The target is a putative endonuclease from bacteria.

Target sequence: MDKTYYVYLLTNWDNRVMYVGVTNNLERRIYEHKNKLVDGFTKKYNVEKLVYFETASDVLAAIEREKQIKKWRREKKNQLVAGTNPEWKDLSLEWE

Starting nanobody (VHH) sequence: EVQLVESGGGLVKPGGSLRLSCAASGFTLGDYYMAWFRQAPGKEREFVSAIITDGETFYADSVKGRFTISRDNAKNSLYLQMNSLRAEDTAVYYCARLIDDDGEDSSNKLGYWGQGTLVTVSS

Here is the predicted structure of the unmutated complex.
Amino acid sequence: MDKTYYVYLLTNWDNRVMYVGVTNNLERRIYEHKNKLVDGFTKKYNVEKLVYFETASDVLAAIEREKQIKKWRREKKNQLVAGTNPEWKDLSLEWE
Amino acid sequence: EVQLVESGGGLVKPGGSLRLSCAASGFTLGDYYMAWFRQAPGKEREFVSAIITDGETFYADSVKGRFTISRDNAKNSLYLQMNSLRAEDTAVYYCARLIDDDGEDSSNKLGYWGQGTLVTVSS
Repeated sequence: MDKTYYVYLLTNWDNRVMYVGVTNNLERRIYEHKNKLVDGFTKKYNVEKLVYFETASDVLAAIEREKQIKKWRREKKNQLVAGTNPEWKDLSLEWE
Repeated sequence: EVQLVESGGGLVKPGGSLRLSCAASGFTLGDYYMAWFRQAPGKEREFVSAIITDGETFYADSVKGRFTISRDNAKNSLYLQMNSLRAEDTAVYYCARLIDDDGEDSSNKLGYWGQGTLVTVSS
């Protein structure tokens, strides 16, 4: 049975602040971030715009990928986003 | 210096519950990705559950809905609440701190472990 895990990037409204996360349910986790239900960085800095996500079928692989991306310099994270979302739109707005 | 000590294992009947604890020393537990693994007799070690620094949790399919991972940063401790236990849950359970950086040695992905605590589910 296939399982889906998500590695995702959030920004604040002007894309200056960025957060890297991993989850087993992207819609739920984005809802939680947007409603300030997750304590910490994203709540403190209003980081809730979903600008990128990718999928993985293995939980440990997803965790390792998230750690890898977290270590990247900001310009490399920007290249990842721009490769699929050059307008830096909030990808979660398609869900409503 | 890094030390993980598991406790709370024991003998329990099918359908029962058990709560495992893992006391961490030498590091701040909430700053690291933490996990539970288990190894049944004659089998390879398998992933059970993980909690990462932002609080997101993950579970193997075999335990999803029955087990709950949590942590208490004030006590520097990791927990695994195990409900609706089955005979196939019998194993030595290990607390682990996942490798956080460097990343070059893929054979060493687990990092640091405890000695384990035995859980036996039997009539």

All structures and binding effects here are model predictions, so experiments might show something different.

The starting nanobody is the first incumbent, the design to beat. What happens when I52L replaces an isoleucine in its CDR2 with leucine?

Result: The modelled interaction is about as strong as before, and the incumbent stays. Both side chains only graze the target's Val22 and Ile63, so one hydrophobic isomer seems able to stand in for the other. Elsewhere, binder Asp54 and Phe58 lose their packing against target Tyr19 and Ile63, respectively, at no evident cost.

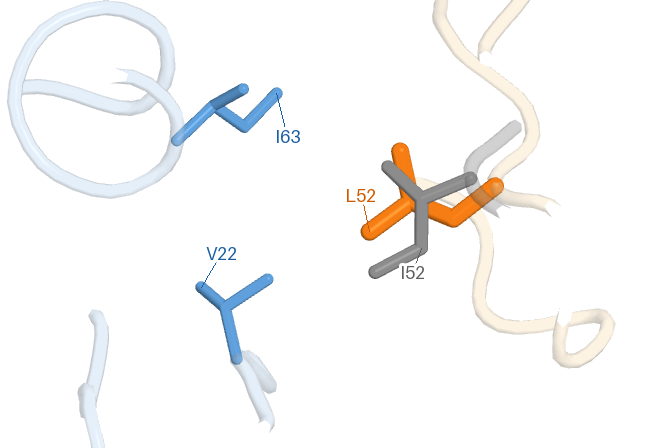
The I52L edit is shown with the old side chain in gray, the new one in orange, and target Val22 and Ile63 in blue. Each close-up shows one of several predicted models, with close polar atoms joined by dashes; the text goes by what most predictions agree on, which may be fewer bonds.

What does S107G, which removes a small polar side chain from CDR3, do to the complex?

Result: The edit is predicted to be harmless, but brings no gain and is not kept. Neither serine nor glycine has a lasting contact with the target, which may be why the difference matters so little. Binder Asp54 again stops packing against target Tyr19.

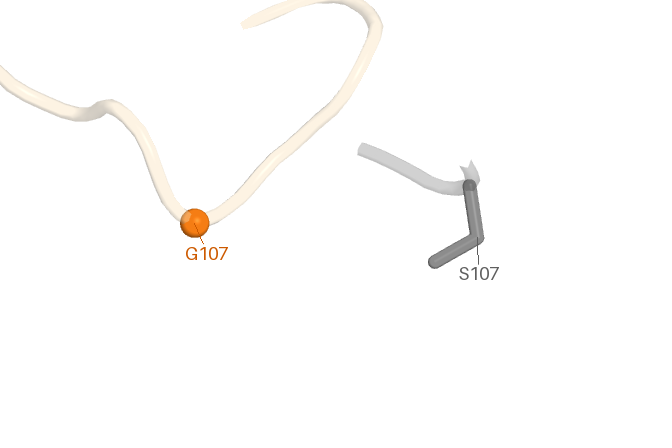
The S107G site is shown with the old binder laid onto the new pose and no target residue near enough to draw.

D101E lengthens an acidic side chain in CDR3 by one carbon. How does this design compare?

Result: By the model, it is about as likely to bind as the incumbent, which remains. Binder Asp101 only brushes target Lys71, and glutamate finds no stable partner despite its longer reach. The packing of binder Phe58 against target Ile63 also drops away.

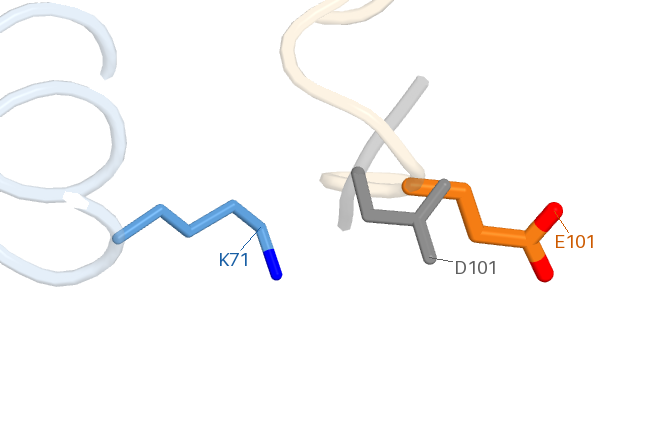
The D101E edit is shown beside target Lys71.

I99K trades a hydrophobic CDR3 residue for a positively charged one. What is the effect?

Result: This design is expected to be a stronger binder and becomes the incumbent, carrying I99K forward. Binder residue 99 hydrogen-bonds to target Lys67 through its backbone both before and after the edit. The lysine adds no contact, and binder Asp54 loses its packing against target Tyr19, so the contacts do not explain the gain.

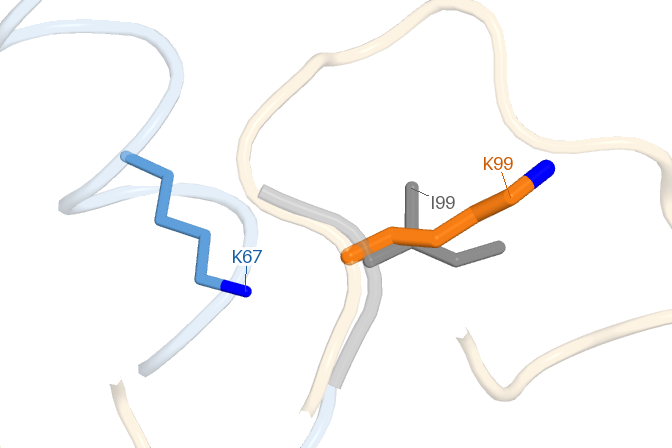
The I99K edit is shown with target Lys67.

How does the nanobody fare with D54E in CDR2 together with G111S in CDR3?

Result: The modelled interaction gets weaker, and both edits are dropped. Binder Asp54 hydrogen-bonds to target Tyr19 and holds target Arg29 through a salt bridge and a backbone hydrogen bond. Glutamate keeps the bond to the tyrosine and rests against it, but loses both links to the arginine. Binder Glu56 also ceases to sit near the like charge of target Glu32, while binder position 111 has no persistent contact either way. The longer acid may fit poorly, though the two edits cannot be judged separately.

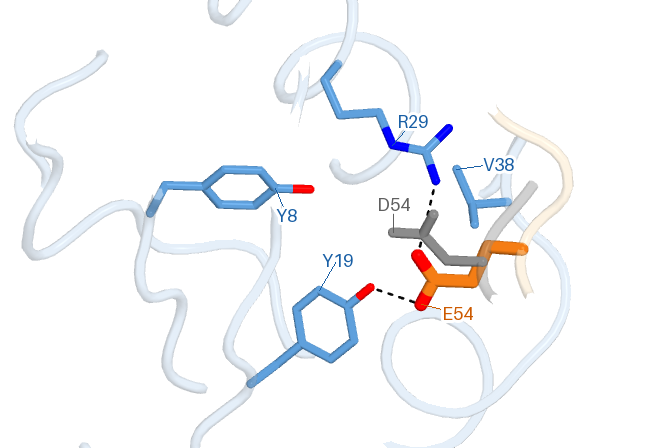
The D54E edit is shown among target Tyr8, Tyr19, Arg29 and Val38.

F58V keeps a CDR2 position hydrophobic while exchanging its ring for a small branched side chain. What follows?

Result: The edit is predicted to destabilize the complex severely, and the incumbent stands. Binder Phe58 lies across a broad patch formed by target Tyr5, Val22, Thr23, Asn24, Val59 and Ile63, spanning strands, a loop and a helix. With valine, the model cannot place the nanobody reliably, so there are no new contacts to inspect. Valine is probably too short to cover this surface.

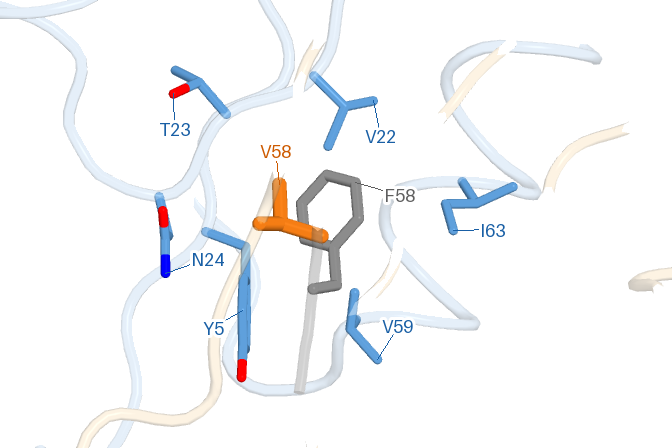
The F58V edit is shown with target Tyr5, Val22, Thr23, Asn24, Val59 and Ile63.

What comes of E56N, which puts a shorter, neutral amide in place of a CDR2 acid?

Result: The design is far less likely to bind, by the model, and is set aside. Binder Glu56 hydrogen-bonds to target Thr23 and the backbone of Asn24, packs against Thr23 and Arg29, and forms salt bridges with Arg28 and Arg29, although the target's Glu32 is close by. The asparagine design has no dependable bound arrangement. Lost reach toward target Thr23 is a plausible cause, but this edit alone cannot separate length from charge.

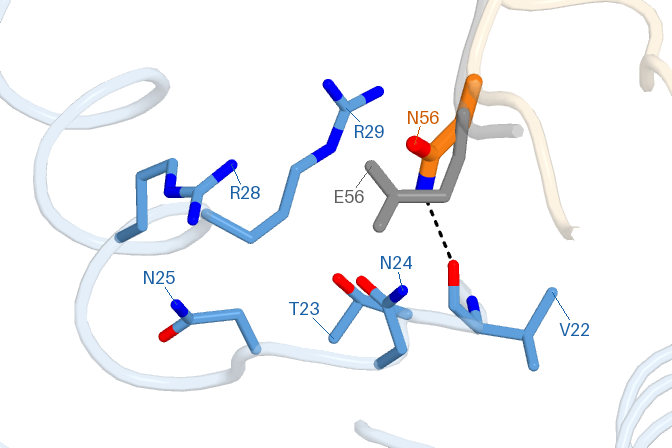
The E56N edit is shown with target residues including Thr23, Asn24, Arg28 and Arg29.

D101S replaces a negative charge in CDR3 with a small hydroxyl side chain. Does the prediction move?

Result: Predicted binding hardly changes, so the incumbent is retained. Where aspartate made glancing contact with target Lys71, serine settles against Lys67 on the same helix. This small new contact apparently adds little.

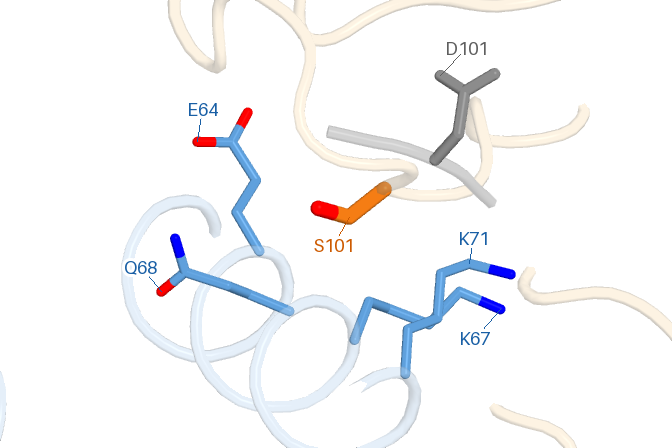
The D101S edit is shown near target Glu64, Lys67, Gln68 and Lys71.

Within CDR2, I52R introduces a long cationic side chain and T57I a hydrophobic one. What do they do together?

Result: The pair is predicted to be very harmful and is not adopted. In the incumbent, Ile52 lightly touches target Val22 and Ile63, and binder Thr57 just reaches target Asn24. The edited nanobody has no trustworthy placement on the target. A bulky, charged arginine could be hard to accommodate beside two hydrophobic residues, but this design does not isolate either edit.

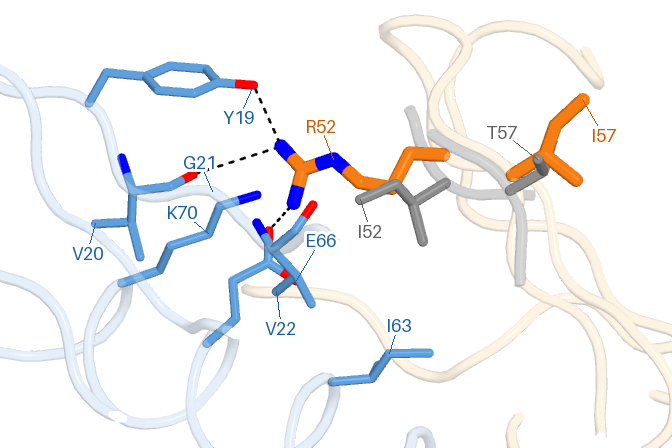
The I52R and T57I edits are shown with target residues including Tyr19, Val22, Ile63, Glu66 and Lys70.

In CDR1, Y33L swaps tyrosine for leucine. How does the complex respond?

Result: A much weaker binder is expected, and the tyrosine stays. Binder Tyr33 lies against Ile63, Glu66 and Lys67 of the target helix and hydrogen-bonds to its Glu66 and Lys70. The model finds no convincing complex for the leucine design. Leucine is shorter and has no polar tip, so it presumably cannot engage the charged residues along this helix.

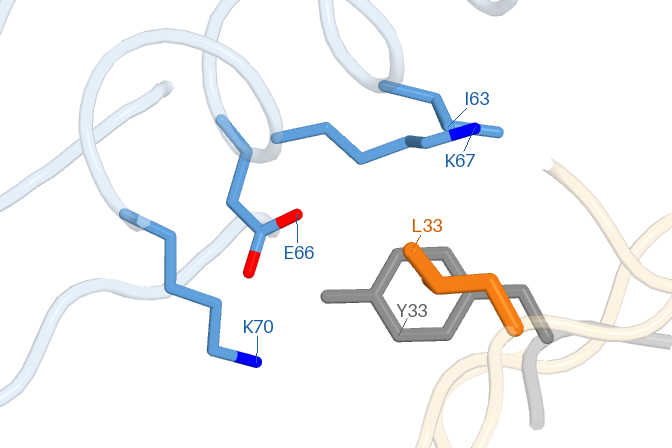
The Y33L edit is shown against target Ile63, Glu66, Lys67 and Lys70.

What happens when D101Y places a large aromatic residue in CDR3?

Result: The modelled interaction holds level, leaving the incumbent in place. The aspartate's faint contact with target Lys71 goes, and tyrosine makes no consistent contact of its own. Extra bulk seems to offer nothing when it finds no surface to cover.

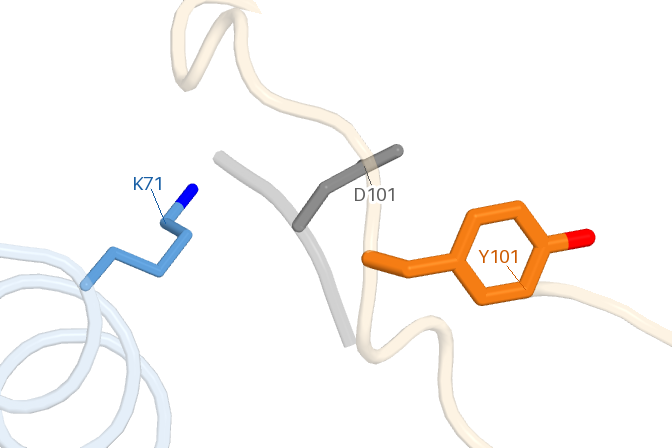
The D101Y edit is shown next to target Lys71.

One position along in CDR3, D102H exchanges aspartate for histidine. How does that design do?

Result: It is expected to bind about as well as the incumbent and does not replace it. Binder Asp102 only skims target Lys71, and histidine does not settle against the target, so there is probably little to lose or gain in this exchange.

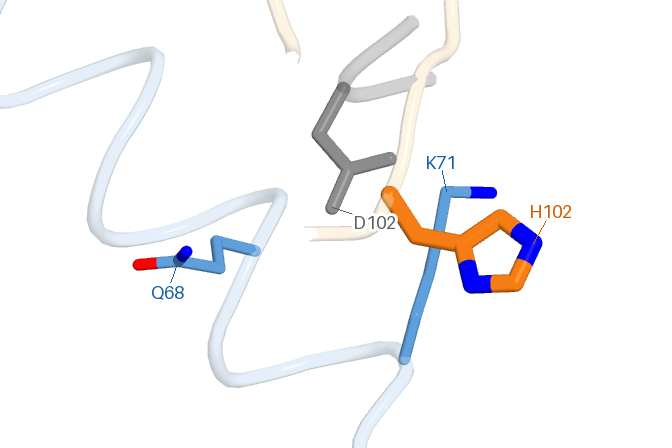
The D102H edit is shown with target Gln68 and Lys71.

T53D adds an acid to CDR2, while E56W replaces another with tryptophan. What is the net effect?

Result: Together the edits are predicted to be harmless, though neither is carried forward. Binder Asp53 forms a salt bridge with target Lys70, which threonine scarcely reached. Binder Trp56 gives up the salt bridges to target Arg28 and Arg29, but hydrogen-bonds to Thr23 and Asn24, packs against Thr23, Asn25 and Arg29, and removes the charge repulsion with Glu32. Gains and losses may cancel, though each edit's share is unknown.

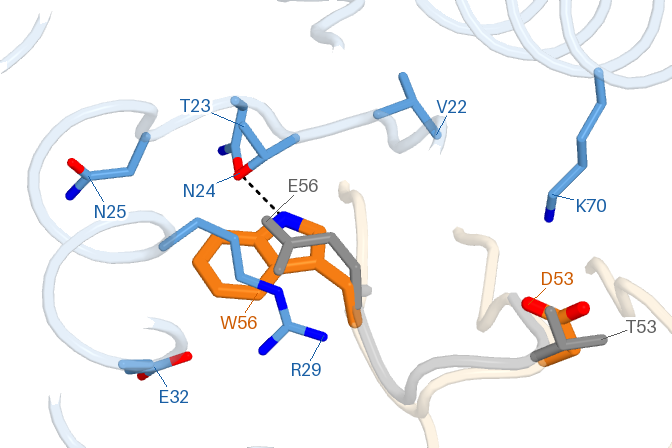
The E56W and T53D edits are shown with target residues including Thr23, Asn24, Asn25, Arg29 and Lys70.

E56Q removes the charge at that CDR2 position while preserving the side chain's length. What does the model make of it?

Result: The complex is predicted to be about as stable, and the incumbent continues. Glutamine loses both salt bridges, yet still hydrogen-bonds to target Thr23 and packs against Thr23 and Arg29. Its bond to the target backbone goes to Val22 instead of Asn24. Set beside E56N, this suggests that reach and hydrogen bonding matter more here than negative charge.

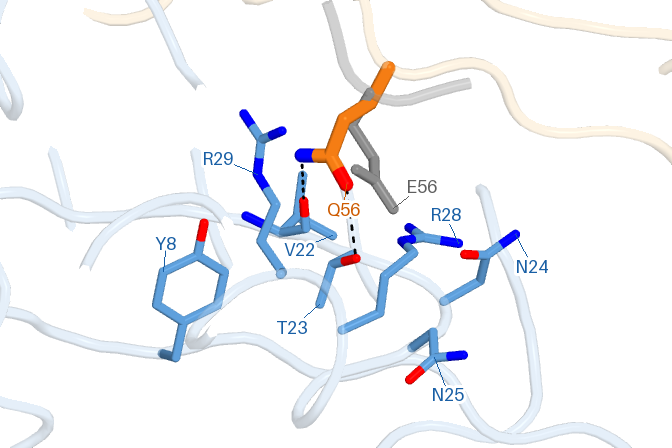
The E56Q edit is shown with target residues including Val22, Thr23, Asn24, Arg28 and Arg29.

What about Y33R in CDR1 combined with F58L in CDR2, which replaces two aromatic residues at once?

Result: By the model, this design is about equally likely to bind, so the incumbent is unchanged. Binder Arg33 forms a salt bridge with target Glu66 and lies against Lys67, though near the like charge of Lys70. Binder Leu58 covers the phenylalanine's patch except for target Tyr5, and binder Ile52 now packs against target Val22. Comparison with Y33L and F58V suggests that position 33 needs a long polar side chain and position 58 enough hydrophobic bulk, with neither strictly requiring a ring.

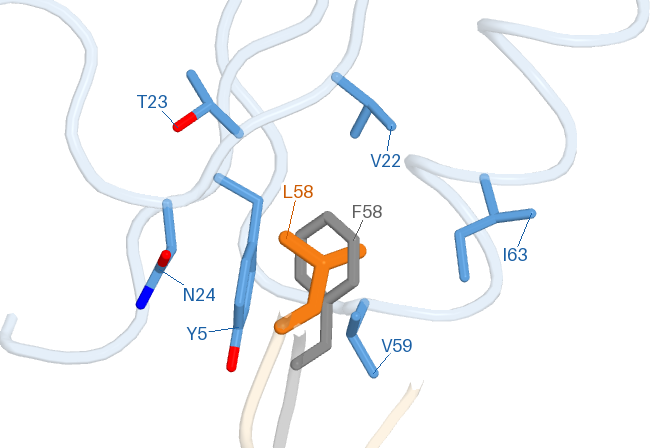
The F58L edit is shown with target Tyr5, Val22, Thr23, Asn24, Val59 and Ile63.

How does T57I in CDR2 fare when paired with D102S in CDR3?

Result: The pair is predicted to be helpful, and both edits join I99K in a new incumbent. Before and after, binder residue 57 only grazes target Asn24, as binder residue 102 does target Lys71. The contacts therefore leave the improvement unexplained, and neither edit can be credited alone. Since Ile57 is acceptable here, I52R looks the likelier source of harm in the earlier pairing.

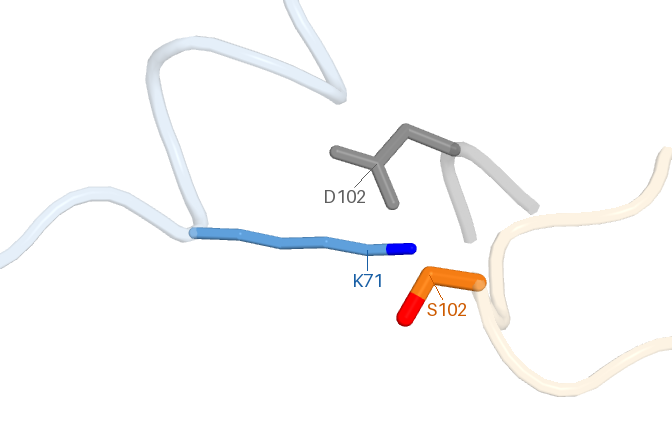
The D102S edit is shown near target Lys71, with the old binder laid onto the new pose.

L98W enlarges a CDR3 leucine to tryptophan. What does that do?

Result: The edit is predicted to stabilize the complex, and this design becomes the incumbent. Leucine hardly reached target Lys67, whereas tryptophan lies against Leu60, Ile63 and Lys67 along one face of the target helix. Binder Asn108 also gains packing against target Lys67 and a hydrogen bond to Lys71, while binder Lys99 loses its backbone bond to target Lys67. The broad ring probably helps by burying hydrophobic surface that leucine left uncovered.

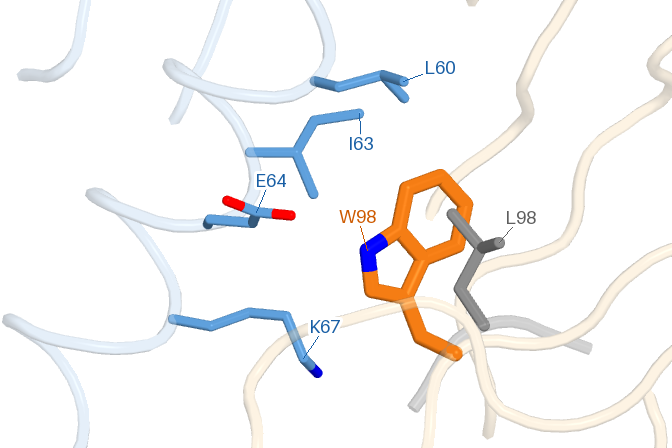
The L98W edit is shown against target Leu60, Ile63, Glu64 and Lys67.

The best design overall carries T57I, L98W, I99K and D102S, and is expected to be a far stronger binder than the start, with a confidently modelled interface.

Final nanobody sequence: EVQLVESGGGLVKPGGSLRLSCAASGFTLGDYYMAWFRQAPGKEREFVSAIITDGEIFYADSVKGRFTISRDNAKNSLYLQMNSLRAEDTAVYYCARWKDDSGEDSSNKLGYWGQGTLVTVSS

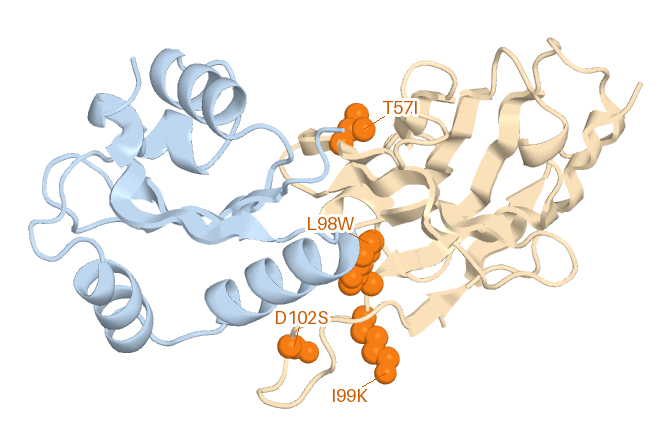
The whole final complex is shown with the target in pale blue, the binder in pale orange, and the side chains that differ from the start as orange spheres.

Against this target, the predictions favor a binder that covers a hydrophobic patch and meets the polar residues around it. Binder Phe58 spans the surface around target Val22, Val59 and Ile63, and binder Trp98 extends the cover along the helix. The framework's Phe37 and Phe47 both rest on target Leu60.

Around that patch, the model prefers a long polar side chain at binder position 33 that reaches target Glu66, and aspartate at 54 to link target Tyr19 and Arg29. Binder position 56 appears to need enough length to hydrogen-bond to target Thr23 and lie against Arg29, with charge optional.

In the final complex, CDR3 adds salt bridges from Asp101 to target Lys67 and from Lys109 to target Glu64, plus a hydrogen bond from Asn108 to target Lys71. The earlier tolerance at binder position 101 may therefore no longer hold. The binder's Lys99 and its pairing of Ile57 with Ser102 are also favored, for reasons the contacts do not reveal.

The predictions argue against side chains as short as valine at 58 or asparagine at 56, and against leucine at 33. Arginine at 52 and glutamate at 54 are probably best avoided too, although each appears only alongside a second edit.